Reshaping a nanobody against a BrnT family toxin

The target is a BrnT family toxin from Sphingobium fuliginis: MEVESDPAKDATNIAKHGVSLQAAERFDWDTALVVEDDRFDYGEMRFYAVGYIGDRLHTLIYADGSHEDAVRAISLWPSTRAEVKRYEA

The starting binder is a nanobody of 123 residues: QVQLVETGGGLVQAGGSLRLSCAASGSISSVLLIGWFRQAPGKEREFVATIVWSSGNTYYADSVKGRFTISRDNGKNMVYLQMHSLKPEDTAIYYCAATNRPLIRSSSWYQYWGQGTQVTVSS

Co-folded model of the target and the binder:
Amino acid sequence: MEVESDPAKDATNIAKHGVSLQAAERFDWDTALVVEDDRFDYGEMRFYAVGYIGDRLHTLIYADGSHEDAVRAISLWPSTRAEVKRYEA
Amino acid sequence: QVQLVETGGGLVQAGGSLRLSCAASGSISSVLLIGWFRQAPGKEREFVATIVWSSGNTYYADSVKGRFTISRDNGKNMVYLQMHSLKPEDTAIYYCAATNRPLIRSSSWYQYWGQGTQVTVSS
Repeated sequence: MEVESDPAKDATNIAKHGVSLQAAERFDWDTALVVEDDRFDYGEMRFYAVGYIGDRLHTLIYADGSHEDAVRAISLWPSTRAEVKRYEA
Repeated sequence: QVQLVETGGGLVQAGGSLRLSCAASGSISSVLLIGWFRQAPGKEREFVATIVWSSGNTYYADSVKGRFTISRDNGKNMVYLQMHSLKPEDTAIYYCAATNRPLIRSSSWYQYWGQGTQVTVSS
């Protein structure tokens, strides 16, 4: 699976969260919880995932990528305590 | 465990219509996507359409947009593929598939599969 990202969004994500969107290439999908992100009408399907990168849970917002084996990473951050609790519930 | 059973396949003339049904059972509340793939003789399995189980939001392959409609009935645990304006190139085995993983269009990321139902479109 390939991870695509917008360089401007990546720069913003690093500034805000201290994490590059490219870190999503190491996201553990086998144990991830994934739901649709329907908070807004984005004009596309977006998804909310909680999963491990290394030993730490991260939260990823992503959309469909440019080809069938790609996702487009939109935001990535270390999961909040609330997100960790929902993952562990 | 999710079990999927397709019905509704058959022989139809070009320009005709057909509706496929997929009956889902088991742990379907945890499923993110239920959709359809197809495989023509000598070709790789290709994505057709998928629906987000919880919301009903849909996504289609370009080759079927405007001709095929995917829908679901949560009360009956059913997913449907309504096919109109059928062409000989739509001839394939159609598979219902389900996943809780991220890739919408990649068959290798769909975890659960039905046995398939044959659709044959004659000229």

Numbering runs sequentially along each chain, with no antibody scheme. The nanobody's CDR1 rests Leu32 against target Val34, Val35 and Phe47. In CDR2, Ser55 and Asn57 hydrogen-bond to target Glu36. CDR3 covers a mixed surface: Arg101 and Arg105 form salt bridges with target Asp30 and Asp64, while Pro102, Leu103, Ile104 and Trp109 supply nonpolar contact.

All structures and outcomes here are computed, and none comes from a laboratory measurement. Each candidate changes the best nanobody so far, called the parent, and is compared with it.

1. Would Ile104Pro be expected to raise or lower binding? Lower it, most likely. In the parent, this CDR3 isoleucine lies against target Phe47 and Asp64. The candidate cannot be placed reliably on the target, so its contacts are unknown. Proline restricts the backbone, which may not suit the loop as it sits here.

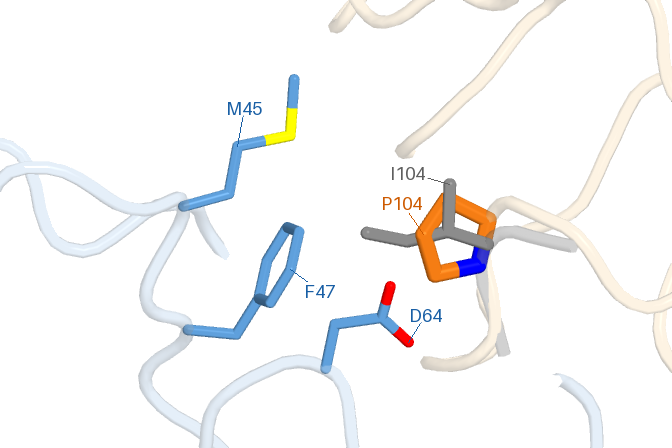
Ile104Pro near target Met45, Phe47 and Asp64, with the old side chain gray, the new one orange and target residues blue. In every panel, a dashed line is a polar contact in that particular model; some don't hold up in repeat predictions, and the text doesn't count them.

2. Does modelled binding get better or worse with Val52Ile/Ser55Tyr/Asn57Asp? Much worse, the prediction says, and no dependable pose emerges. In the parent's CDR2, Val52 touches target Glu36 and Met45, and the other two residues hydrogen-bond to Glu36. Aspartate could repel that glutamate and the bulkier side chains could crowd it, but their effects cannot be separated.

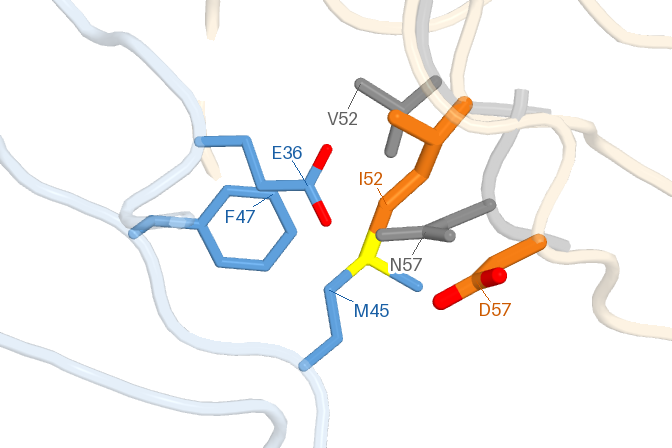
Val52Ile and Asn57Asp near target Glu36, Met45 and Phe47.

3. How does Pro102Gly affect the bound state? It is predicted to stabilise it greatly. The CDR3 proline lay against target Met1, Trp29 and Tyr62, whereas glycine hydrogen-bonds to Tyr62 through its backbone, perhaps helped by its flexibility and the NH that proline lacks. Binder Leu33 now reaches target Phe47, Arg101 meets Trp29, and Leu103 trades Met1 for Asp64. This candidate becomes the parent.

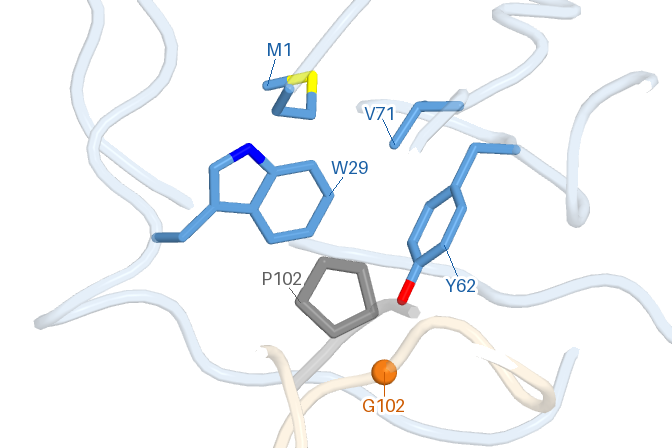
Pro102Gly with target Met1, Trp29, Tyr62 and Val71.

4. Is Ile104Pro predicted to bind more tightly than this new parent? No, the modelled binding is weaker. Proline keeps isoleucine's contacts with target Met45, Phe47 and Asp64 but loses its backbone hydrogen bond to Asp64, as does neighbouring Arg105. Those bonds probably help hold CDR3 in this arrangement, and a few new contacts elsewhere do not compensate.

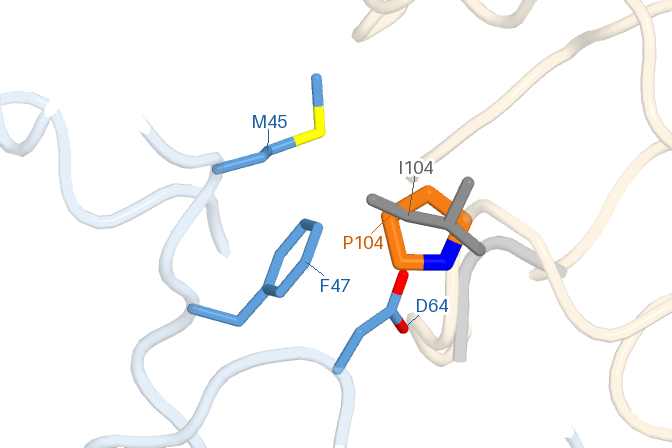
Ile104Pro beside target Met45, Phe47 and Asp64.

5. What does Leu103Gly do to predicted affinity? It lowers it. The leucine fits against target Asp64, Asp69, Ala70 and Val71, while glycine only grazes Tyr62. Binder Ile104 and Arg105 also lose their backbone hydrogen bonds to Asp64. Leaving this patch uncovered seems to loosen the adjoining stretch of CDR3.

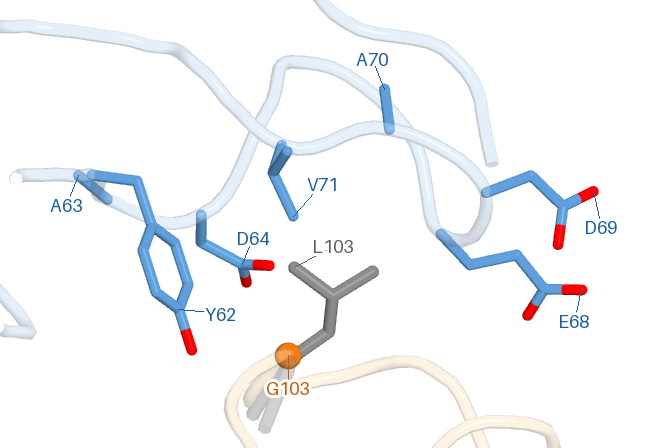
Leu103Gly with target Tyr62, Asp64, Asp69, Ala70 and Val71.

6. Does Leu33Asn weaken computed binding? Yes, severely, according to the prediction. This CDR1 leucine sits against target Phe47, which asparagine hardly reaches, and a polar amide is probably a poor partner for the aromatic ring. CDR3 shifts too: the backbone bond to target Tyr62 passes from Gly102 to Arg101, and Leu103 loses Asp69 and Ala70.

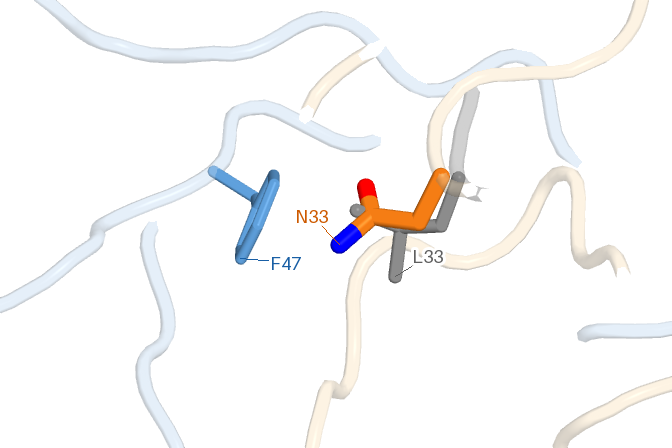
Leu33Asn next to target Phe47.

7. Is Gly102Asn predicted to raise or lower binding? Lower it, most likely, and by a lot. The parent's glycine makes a backbone hydrogen bond to target Tyr62, but with asparagine the complex has no trustworthy pose. Asparagine has a backbone NH too, so glycine's advantage may lie in its small size or conformational freedom.

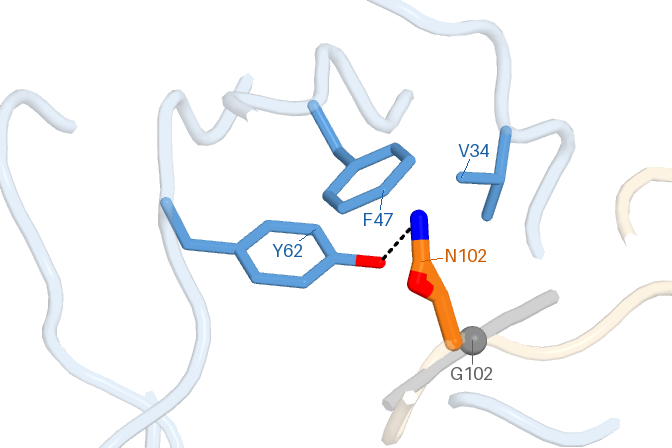
Gly102Asn near target Val34, Phe47 and Tyr62.

8. Is predicted binding better or worse with Val52Pro? Worse, most likely. Proline touches target Glu36 and Met45 just as valine does in CDR2, and the only loss is over in CDR3, where Leu103 leaves target Ala70. The contacts do little to explain this result.

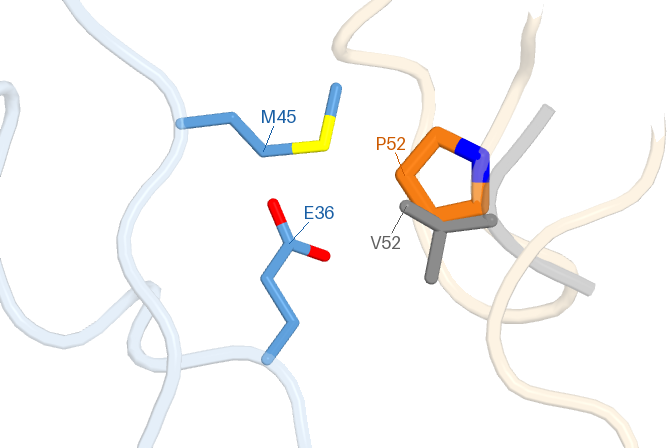
Val52Pro beside target Glu36 and Met45.

9. What is the impact of Ile28Val/Leu103Gly/Ile104Pro on the bound state? The computed complex is destabilised. Neither residue at CDR1 position 28 makes steady contact. Pro104 stays by target Met45, Phe47 and Asp64, minus isoleucine's backbone bond, and Gly103 only brushes Tyr62, Asp64 and Val71. Nothing fills the space left by leucine, a plausible cause of the decline.

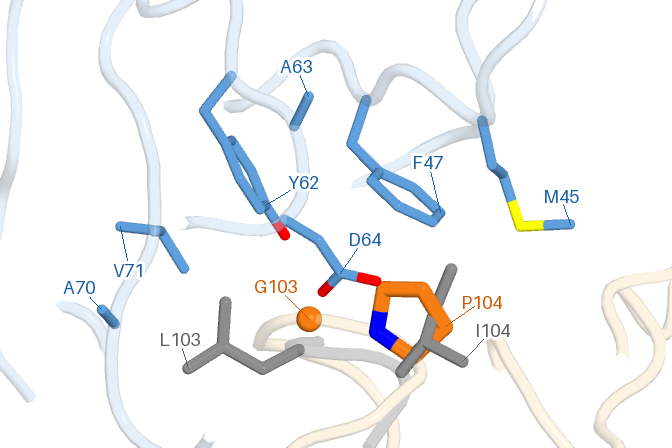
Leu103Gly and Ile104Pro with target Phe47, Tyr62, Asp64, Ala70 and Val71.

10. Is Val31Ile/Thr99Arg/Ile104Pro expected to bind more tightly than the parent? No, binding is predicted to be far weaker, and the pose is too uncertain to read. In the parent, neither Val31 in CDR1 nor Thr99 in CDR3 steadily touches the target. Ile104Pro alone already hurts this parent, but the further drop cannot be assigned to either companion.

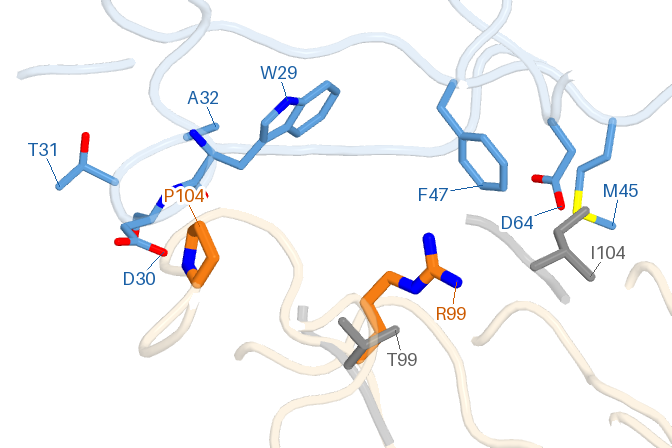
Ile104Pro and Thr99Arg laid onto the parent's pose, near target Trp29, Asp30, Phe47 and Asp64.

11. What is Leu103Ser expected to do to affinity? Lower it. Serine gives up leucine's hold on target Asp64, Asp69, Ala70 and Val71, only skimming Met1 and Glu68. Binder Ile104 and Arg105 lose their backbone bonds to Asp64, and Ser108 its hydrogen bond to Asp69. As with glycine, a small residue apparently leaves this patch short of nonpolar cover.

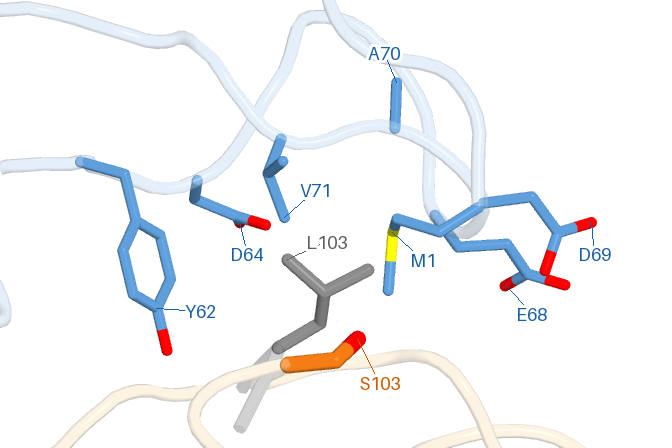
Leu103Ser with target Met1, Asp64, Glu68, Asp69, Ala70 and Val71.

12. Does Thr99Arg/Leu103Gly/Ile104Pro weaken modelled binding? No, it is predicted to strengthen it, and this candidate becomes the parent. CDR3 slips along by one residue. Gly103 takes over Gly102's backbone bond to target Tyr62, and Pro104 moves onto Met1, Asp69, Ala70 and Val71, largely leucine's old patch. Binder Thr50 and Tyr59 now touch target Met45. Covering the patch with proline may explain why two individually harmful changes are tolerated. Candidate 9 shares both without slipping, which hints at a role for Arg99, but it also carries Ile28Val, and Arg99 has no steady target contact. The credit belongs to the combination.

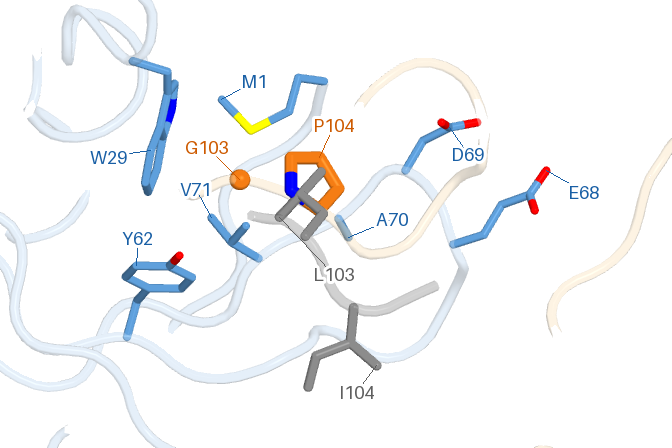
Ile104Pro and Leu103Gly, with the old binder laid onto the new pose, near target Met1, Tyr62, Asp69, Ala70 and Val71.

13. Would Ser55Thr/Asn57Arg/Arg105Lys be expected to raise or lower binding? Most likely neither, so the parent stays. In CDR2, Thr55 keeps the hydrogen bond to target Glu36, and Arg57 replaces asparagine's bond with salt bridges to Glu36 and Asp41. In CDR3, Lys105 holds target Asp64 and Glu68 but loses arginine's contact with His67 and its bond to the Gly65 backbone. Gains and losses may cancel.

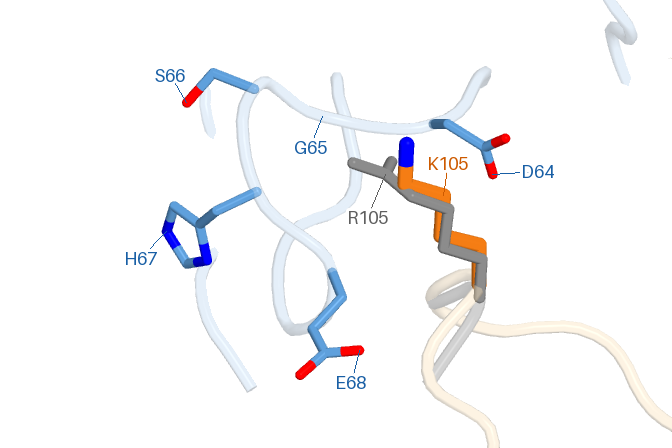
Arg105Lys with target Asp64, Gly65, His67 and Glu68.

14. Does computed binding get better or worse with Leu32Phe/Gly103Ser/Arg105Gly? Far worse, most likely, with no credible pose. Three contact points change together: Leu32 against target Val34, Val35 and Phe47, Gly103 at Tyr62, and Arg105 along the loop from Asp64 to Glu68. Crowding at the first two or the loss of arginine's long side chain could each contribute.

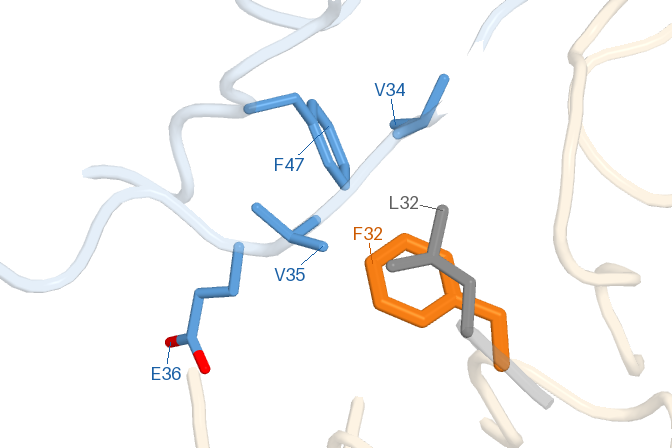
Leu32Phe near target Val34, Val35, Glu36 and Phe47.

15. How does Ser55Thr alone affect the bound state? It stabilises the modelled complex, giving a new parent. Threonine keeps serine's hydrogen bond to target Glu36 and also nestles against that residue, presumably thanks to its extra methyl group. Nearby, binder Asn57 gains a hydrogen bond to target Asp38 and Tyr59 one to Glu36, while Leu33 replaces Val52 against Met45. This suggests that the other two changes in candidate 13 together offset a benefit.

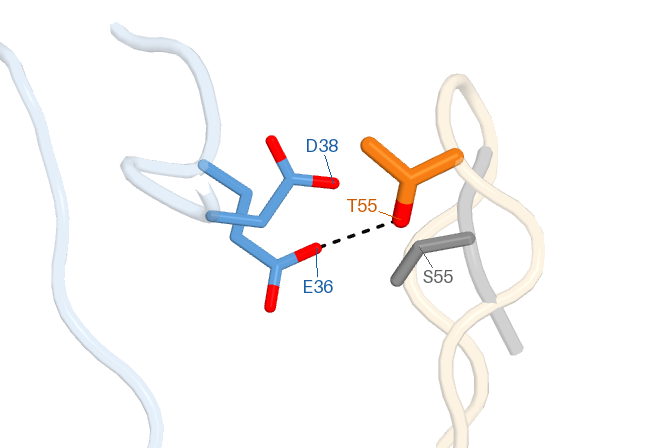
Ser55Thr beside target Glu36 and Asp38.

16. Is Tyr59Trp/Gly102Asn/Ser106Leu expected to bind more tightly than the parent? No, the predicted binding is much weaker, and the nanobody's placement is unreliable. The changes remove the hydroxyls with which Tyr59 can bond to target Glu36 and Ser106 to Asp69. They also enlarge Gly102, now only lightly touching target Trp29, Val34 and Tyr62. Asn102 hurt an earlier parent, but any of the three could matter here.

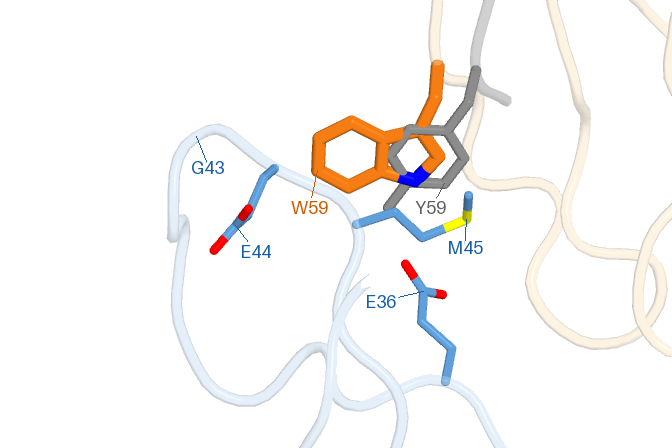
Tyr59Trp near target Glu36, Glu44 and Met45.

17. What does Gly102Phe do to predicted affinity? It lowers it sharply. The ring settles against the target's Leu33, and the pose shifts. Binder Arg99 gains target Phe47 and a salt bridge with Asp64, but Arg101 loses its salt bridge with Asp30, Gly103 its bond to Tyr62, and Thr55 its close fit against Glu36. Glycine's sparse contacts evidently do not mean there is room to spare.

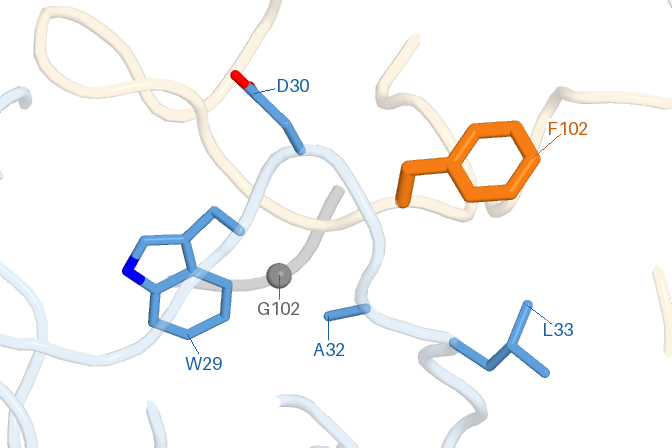
Gly102Phe, with the old binder laid onto the new pose, near target Trp29, Asp30, Ala32 and Leu33.

The best design is candidate 15, which carries Ser55Thr/Thr99Arg/Pro102Gly/Leu103Gly/Ile104Pro. It has a confidently modelled interface and is predicted to bind far better than the start.

Its sequence is: QVQLVETGGGLVQAGGSLRLSCAASGSISSVLLIGWFRQAPGKEREFVATIVWSTGNTYYADSVKGRFTISRDNGKNMVYLQMHSLKPEDTAIYYCAARNRGGPRSSSWYQYWGQGTQVTVSS

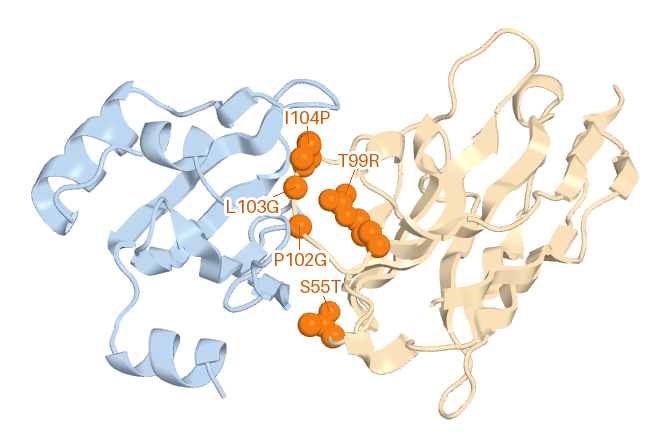
The whole final complex, with the target pale blue, the binder pale orange and side chains that differ from the start as orange spheres.

So what does this target want? On its strands, the predictions favor nonpolar partners for Val34, Val35, Met45 and Phe47, supplied by binder Leu32 and Leu33. Around target Glu36 and Asp38 they favor hydrogen-bond donors: threonine at binder position 55, supported by Asn57 and Tyr59.

In CDR3, they favor glycine at 102, a backbone hydrogen bond to target Tyr62, and nonpolar cover for Ala70 and Val71. That cover can come from Leu103 or, with Arg99 and Gly103 present, from Pro104. The best design also keeps Arg101 at target Asp30, Trp109 against Met1 and Trp29, and Arg105 and Ser106 along the loop from Asp64 to Asp69, though none of these is tested alone.

The predictions argue against a larger residue at binder position 102, asparagine at 33, proline at 52, and shrinking Leu103 or introducing Pro104 in isolation. Changes in this loop are best judged together, because what suits a position depends on where its neighbours place it.